# Swaps in a nanobody directed at a Thioalkalivibrio peptide ABC transporter substrate-binding protein

Target, a peptide ABC transporter substrate-binding protein from Thioalkalivibrio (possibly one domain): MIKESDWKRFSRLKETALDRYCERALADCRATMEQEDRSNHERFLDLYQQLNEANERLAFIFDRHARSKALDQFRCMRHDGLIEDAELEGFTTEFVEKTRPRGP

Starting nanobody, numbered sequentially along the chain: EVQLQASGGGLVQAGGSLRLSCAASGRTDGNRNMAWFRQAPGKEREFVTAISLGFRRTSYTDSVKGRFTISRDNAKNTVYLEMNSLKPEDTAVYYCATSDSILFSSAGQLEVYDYWGQGTQVTVSS

Predicted complex (target, then binder):
Amino acid sequence: MIKESDWKRFSRLKETALDRYCERALADCRATMEQEDRSNHERFLDLYQQLNEANERLAFIFDRHARSKALDQFRCMRHDGLIEDAELEGFTTEFVEKTRPRGP
Amino acid sequence: EVQLQASGGGLVQAGGSLRLSCAASGRTDGNRNMAWFRQAPGKEREFVTAISLGFRRTSYTDSVKGRFTISRDNAKNTVYLEMNSLKPEDTAVYYCATSDSILFSSAGQLEVYDYWGQGTQVTVSS
């Protein structure tokens, strides 16, 4: 059960995290296009693969906006570095602990 | 599960060279980034360099650019770090790490790395 306050915070941060994810994915794409030591065909194929893989991860993390998905989605967002530590303030302790990513 | 074995550390005089190796075993398929981090006594673990599996991307922290080179042998699932022109400030335990995360733009962030090696000590004397 997700508390309503955690759900509202999660919903706002999810929008921000999605934009951060896309910004980083687009930066990866720019780097591929700038590899001047590779042929146009090689860069074209790499770009296609990069976007497909990025979009699959995007869908895994962000698709479907539902309370039942919130814990798993936030855990993924934290794992991918899309949430800053200061942004965890205001969530319940239970929510922060349940969404802690795997670490060393 | 991925297991990482780092080796190649040692004691070397300033200006010297070392080559570190990090061999990955277990489930090693998929797109992932492999990286070296280091931790000096009393400091936080910091990013040194990373290499991507399939897109020929490398990244280096500024203090090692031009001196360190990361490379990868995909057939052996092994990453190498050639360290040249070593300085006393390079003294640290060097850790290799790998991530199942896709984005290379995040490769410098500790939290994206799922699997870590035990570390190998590099000591550079003046």

Every structure here, and every gain, loss or tie, is computed rather than measured.

## S101T and E111R

With these two CDR3 swaps, predicted binding is weaker than in the starting design, which remains the parent. The nanobody's Ser101 has no steady contact, and its Glu111 only grazes target Arg78 and His79. The mutant cannot be placed reliably. An arginine beside Arg78 may be repelled, but the swaps are not tested separately.

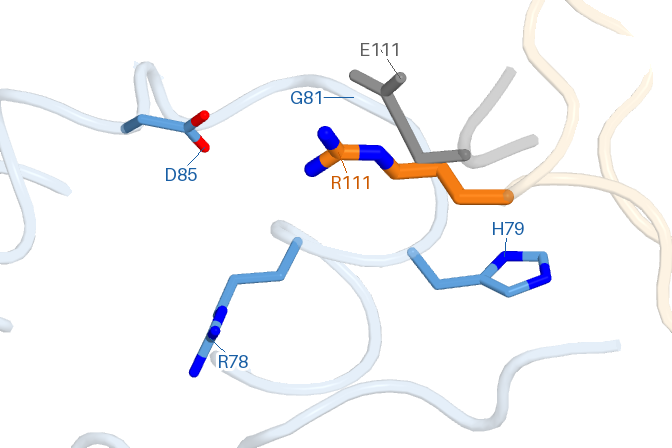
E111R near target Arg78, His79 and Asp85, with the old side chain gray, the new one orange and target residues blue. Throughout, dashed lines are the polar contacts of just the one model drawn; only those that persist from model to model count as bonds in the text.

## R57L and D114E

This mutant is superior by the score and becomes the parent. In CDR2, Leu57 gives up the arginine's salt bridge to target Asp28 but still rests on Ala31, a small nonpolar surface suited to leucine. In CDR3, Asp114 packs against and hydrogen-bonds to target His79, whereas Glu114 merely brushes Arg102. Framework Trp116 also leaves target Pro104. These losses do not explain the gain.

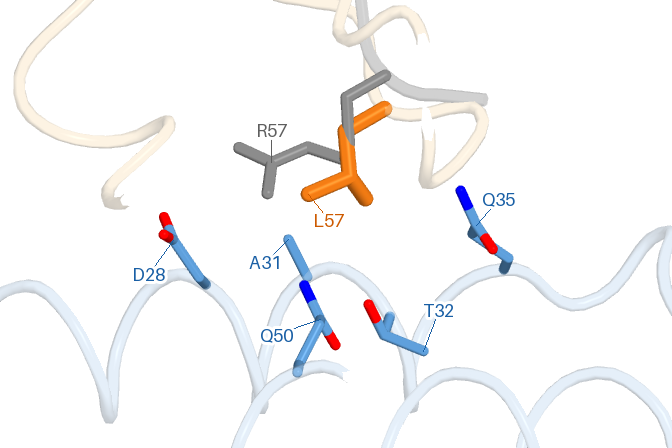
R57L beside target Asp28 and Ala31.

## F104Y

One added hydroxyl in CDR3 makes predicted affinity far lower. The parent's Phe104 hydrogen-bonds to target Asp28 through its backbone, as tyrosine also could, yet no reliable complex emerges. The ring may help shape the loop, though the contacts cannot establish this.

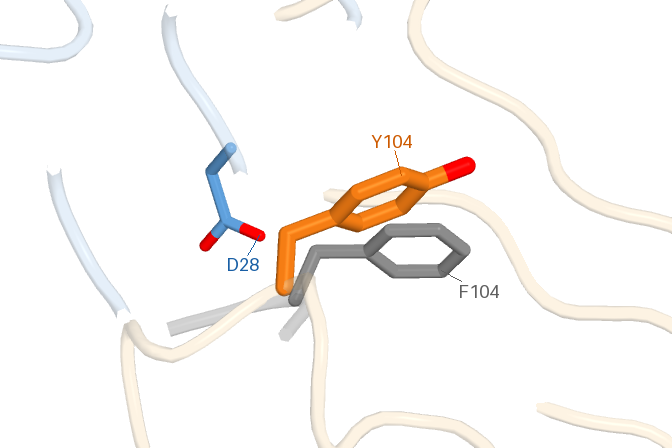
F104Y beside target Asp28.

## R32H and S105K

Predicted binding is much weaker, and the mutant's placement is uncertain. In the parent, Arg32 of CDR1 forms a salt bridge with target Glu53, while Ser105 of CDR3 nestles against target Arg24 and hydrogen-bonds to its backbone and to Asp28. Histidine is shorter than arginine and mostly neutral, and lysine brings length and positive charge next to Arg24. Either could be responsible.

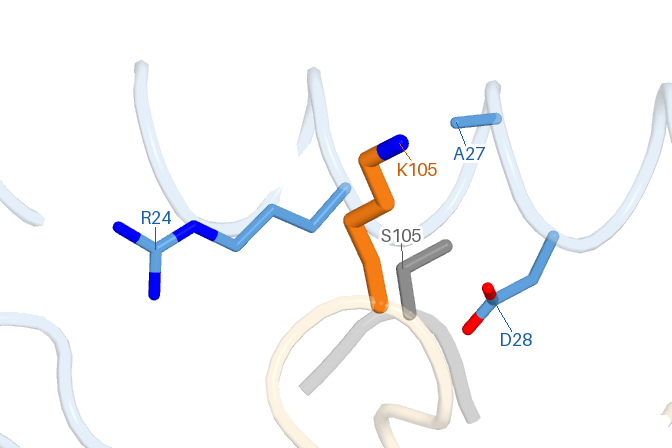
S105K near target Arg24, Ala27 and Asp28.

## F55Y and Y113T

The pair is far inferior by the score. The parent's Phe55, in CDR2, lies across a target helix at Asp46, Gln49 and Gln50, while its Tyr113 hardly reaches target Arg102. Without a dependable model of the mutant, it is unclear whether the added hydroxyl or the lost CDR3 ring matters more.

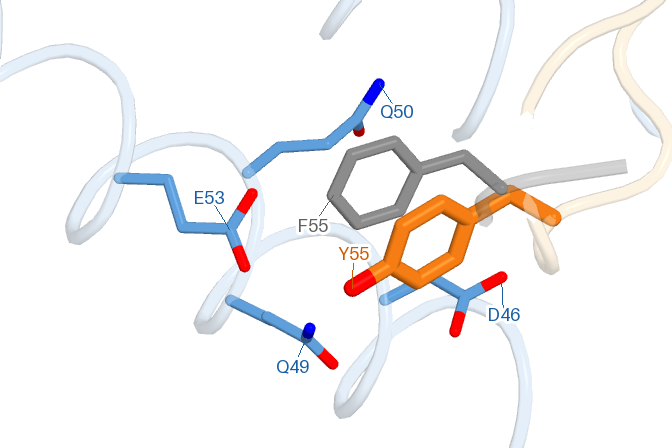
F55Y, overlaid on the parent's pose, near target Asp46, Gln49 and Gln50.

## L103V and F104Y

Predicted affinity drops steeply, and no convincing binding mode is found. The parent's Leu103 sits against target Tyr21, Arg24 and Ala25, which the shorter valine might struggle to reach. However, F104Y causes a large loss alone, so this mutant says little about valine.

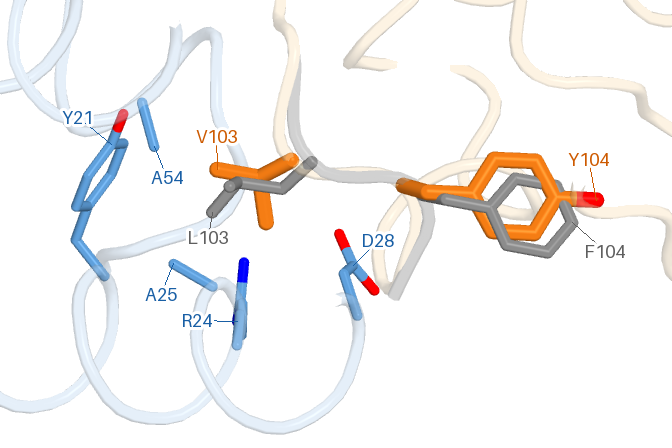
L103V and F104Y near target Tyr21, Arg24, Ala25 and Asp28.

## L103K

Lysine at this CDR3 position gives much weaker predicted binding, with no trustworthy pose. Target Tyr21, Ala25 and the hydrocarbon stem of Arg24 offer the parent's leucine a largely nonpolar seat. Lysine probably pays for burying its charge there, close to another positive side chain.

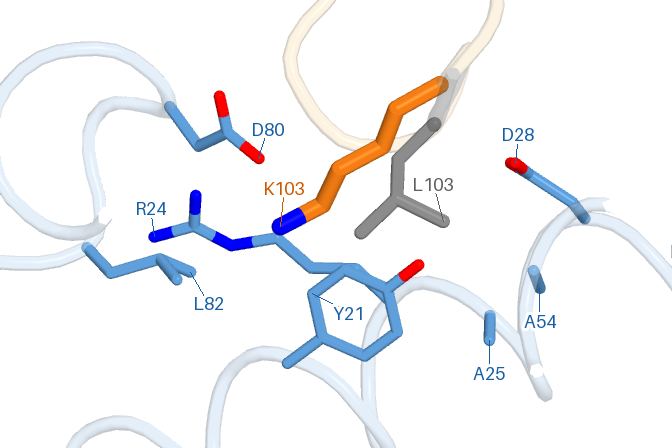
L103K, overlaid on the parent's pose, near target Tyr21, Arg24 and Ala25.

## L57T and S105W

By the score, this mutant is greatly inferior, and its orientation is unresolved. Threonine offers less nonpolar surface to target Ala31 than Leu57 does. Tryptophan puts a double ring where the small Ser105 meets target Arg24 and Asp28. Crowding would fit both this result and the S105K mutant, although each carries a second swap.

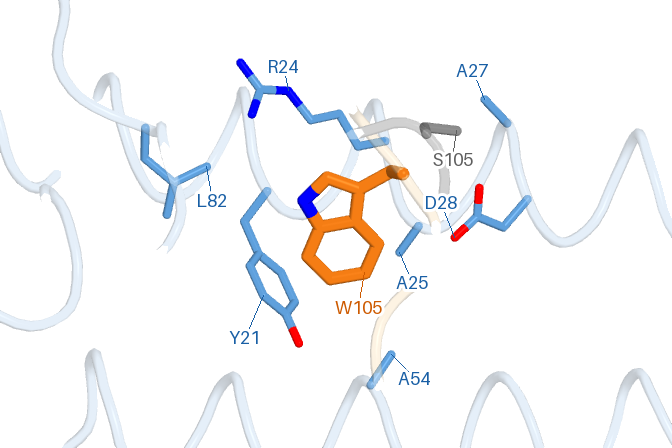
S105W, overlaid on the parent's pose, near target Arg24 and Asp28.

## S101V

Predicted binding is much stronger, and the mutant becomes the parent, retaining Leu57 and Glu114. Where serine makes no lasting contact, Val101 packs against target Asp80. Its branched, nonpolar side chain probably fills space at the interface. The similarly shaped threonine appears only alongside E111R, so that earlier loss cannot be assigned to its hydroxyl.

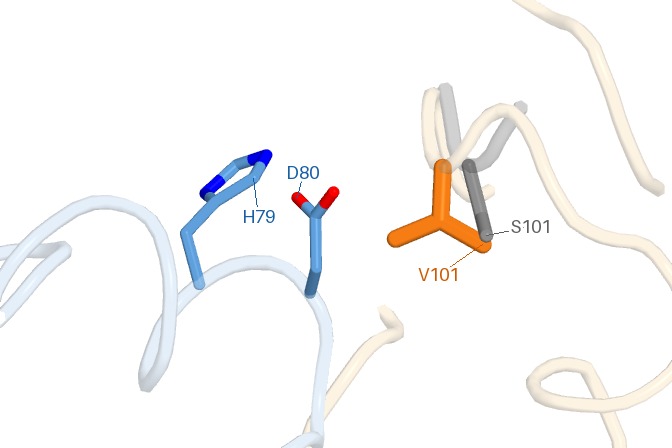
S101V beside target His79 and Asp80.

## R56K and Y113R

These swaps leave predicted affinity far lower and the complex poorly defined. The parent's Arg56, in CDR2, makes a backbone hydrogen bond to target Gln35 and lies against Arg38 despite their like charges. Flat arginine headgroups can stack in a way lysine cannot copy. Tyr113 has no steady target contact, but both mutants replacing it fare badly, so it may support CDR3 from within.

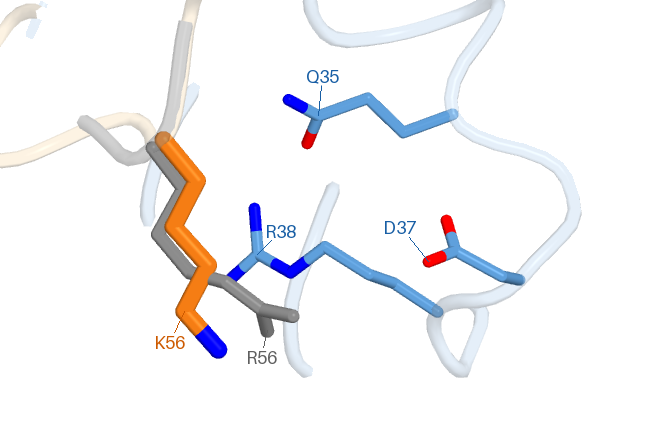
R56K, overlaid on the parent's pose, near target Gln35 and Arg38.

## F104L and E114D

The mutant is markedly inferior by the score. Leu104 keeps the backbone hydrogen bond to target Asp28, while Asp114 skims target His79, Arg102 and Gly103 where glutamate skims only Arg102. The nanobody's Phe55 shifts from target Asp46 to Glu53. Such modest changes do not explain so large a loss, though it fits a role for the Phe104 ring.

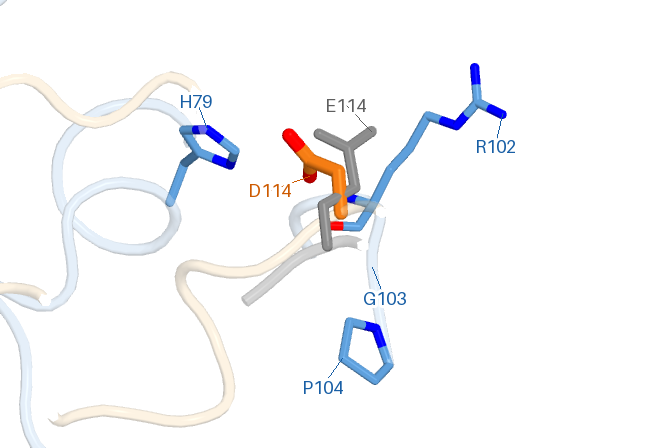
E114D near target His79, Arg102 and Gly103.

## L103Y and S106D

Much weaker binding is predicted for this CDR3 pair, which yields no reliable pose. Tyrosine may be too large for leucine's seat on target Tyr21, Arg24 and Ala25. Aspartate replaces a serine that hydrogen-bonds to Arg24 and could in principle pair with that residue, but no net benefit appears.

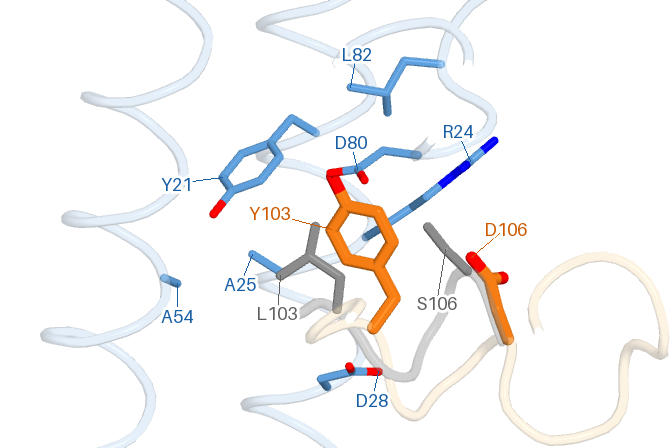
L103Y and S106D near target Tyr21, Arg24 and Ala25.

## R32N and V112N

Predicted affinity is far lower with the two asparagines, and the mutant has no clear placement. Neutral Asn32 cannot reproduce the salt bridge to target Glu53. The parent's Val112, in CDR3, only lightly touches target His79, Asp80 and Gly81. The missing charge is the more obvious suspect, but is not isolated.

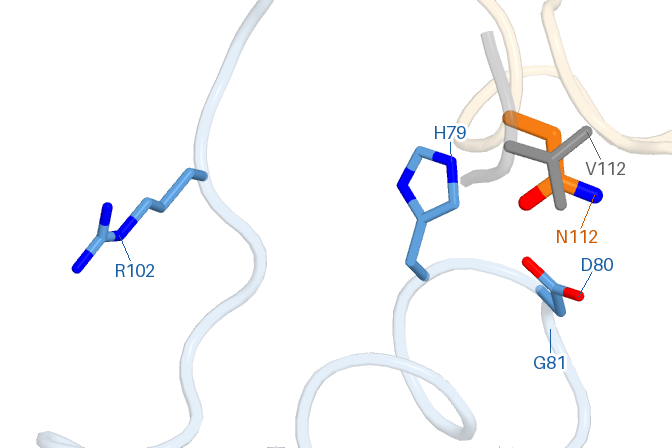
V112N near target His79, Asp80 and Gly81.

## R32F and F55K

This combination scores as far inferior, without a credible complex. Phe32 removes the charge that pairs with target Glu53, and Lys55 replaces the ring lying on target Asp46, Gln49 and Gln50 with a flexible, charged chain. All three mutants lacking Arg32 lose heavily, suggesting that its salt bridge matters, although each has another swap.

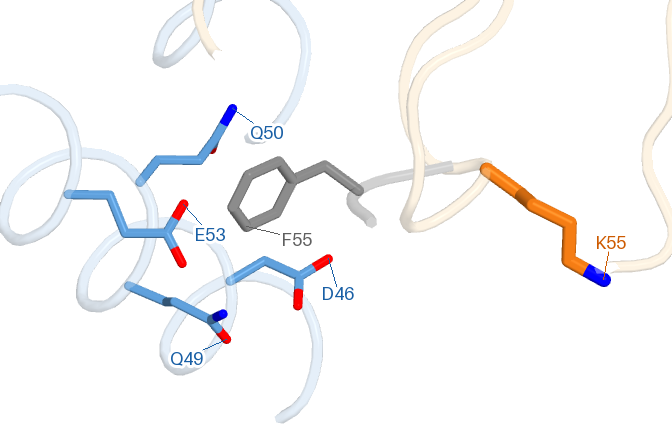
F55K, overlaid on the parent's pose, near target Asp46, Gln49 and Gln50.

## F55N and S105A

Predicted binding is essentially unchanged, and the parent is retained. Asn55 trades the ring's packing for a hydrogen bond to target Gln50. Ala105 loses serine's hydroxyl bonds but keeps its packing on target Arg24 and its backbone bond to Asp28. The nanobody's Leu57 gains contact with Asp28, and its Gln109 a hydrogen bond to Arg24. Neither ring nor hydroxyl appears indispensable, though opposing effects could cancel.

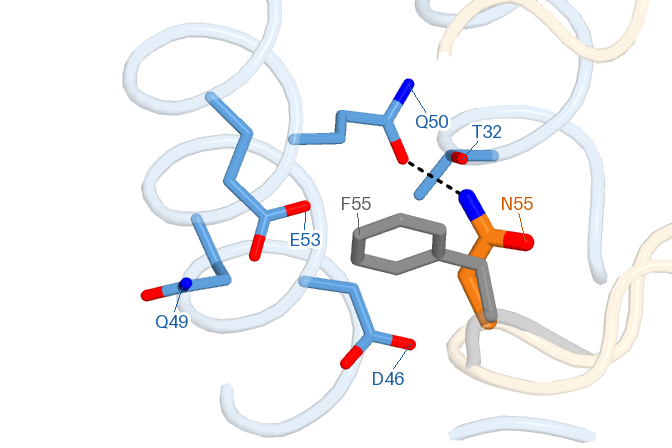
F55N near target Asp46, Gln49 and Gln50.

## F55I and S106V

Here predicted affinity is lower. Ile55 keeps only Gln50 of the ring's three target partners, and Val106 touches target Arg24 without serine's hydrogen bond. The nanobody's Leu103 loses Arg24, and its Gln109 loses target Gly81. New contacts, from Gly54 to target Gln49 and from Leu57 to target Asp28, apparently do not compensate. Since the Asn55 mutant holds level without a ring, the lost Ser106 hydroxyl is a plausible cause.

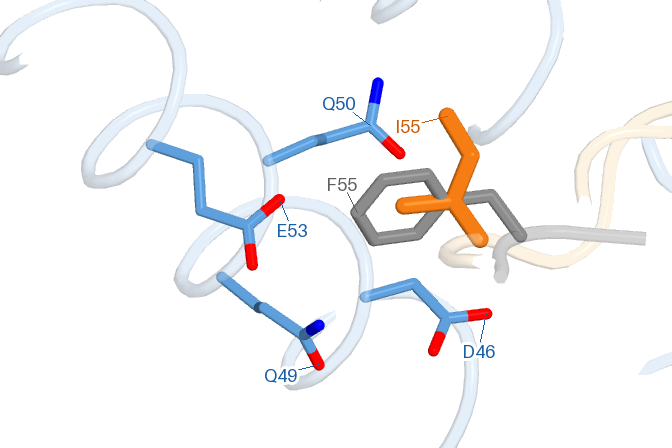
F55I near target Asp46, Gln49 and Gln50.

## S105A and V112I

Predicted binding is stronger, and both swaps are kept. Ala105 again preserves serine's packing on target Arg24 and backbone bond to Asp28, while Ile112 grazes target His79, Asp80 and Gly81 just as valine does. The nanobody's Leu57 picks up Asp28 and its Gln109 bonds to Arg24, as in the other Ala105 mutant. Its Phe55 exchanges target Asp46 and Gln49 for Glu53, which its Ile102 leaves. The gain may reflect this resettling and cannot be credited to either swap alone.

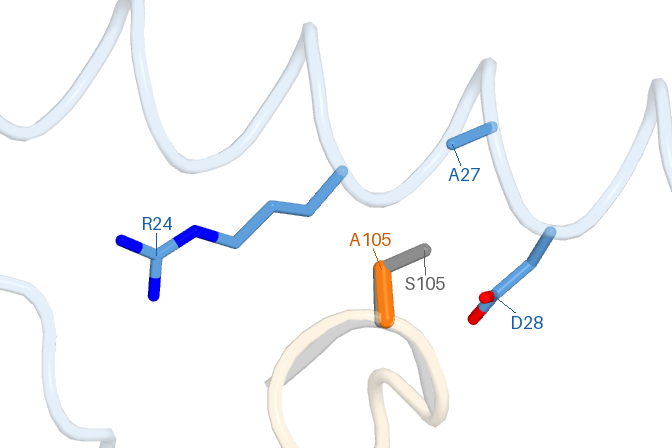
S105A beside target Arg24, Ala27 and Asp28.

## The resulting design

The best design carries R57L, S101V, S105A, V112I and D114E. Its interface is confidently modelled, and its predicted binding is far stronger than that of the starting nanobody.

Final sequence: EVQLQASGGGLVQAGGSLRLSCAASGRTDGNRNMAWFRQAPGKEREFVTAISLGFRLTSYTDSVKGRFTISRDNAKNTVYLEMNSLKPEDTAVYYCATSDVILFASAGQLEIYEYWGQGTQVTVSS

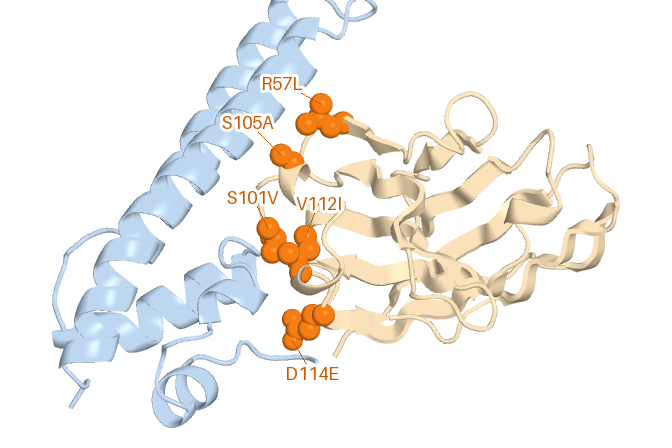
The final complex, with the target pale blue, the nanobody pale orange and the changed side chains as orange spheres.

## What the target wants

The predictions favor a CDR3 fitted closely to the target helix bearing Tyr21, Arg24, Ala25 and Asp28. On the nanobody, that means nonpolar leucine at 103, phenylalanine at 104 and a small residue at 105, with the backbones of the last two bonding to Asp28. Ser106 and Gln109 supply hydrogen bonds to Arg24. Valine at 101, against target His79 and Asp80, gives the clearest single gain.

Evidence elsewhere comes from paired swaps. It favors the nanobody's Arg32 opposite target Glu53, its Arg56 against Gln35 and Arg38, its Leu57 over Asp28 and Ala31, and keeping its Tyr113. Position 55 accommodates phenylalanine or, alongside Ala105, asparagine facing target Gln50.

The clearest things to avoid are lysine at 103 and tyrosine at 104, each a large predicted loss alone. Bulk at 105 and removal of the charge at 32 also look unfavorable, though less certainly.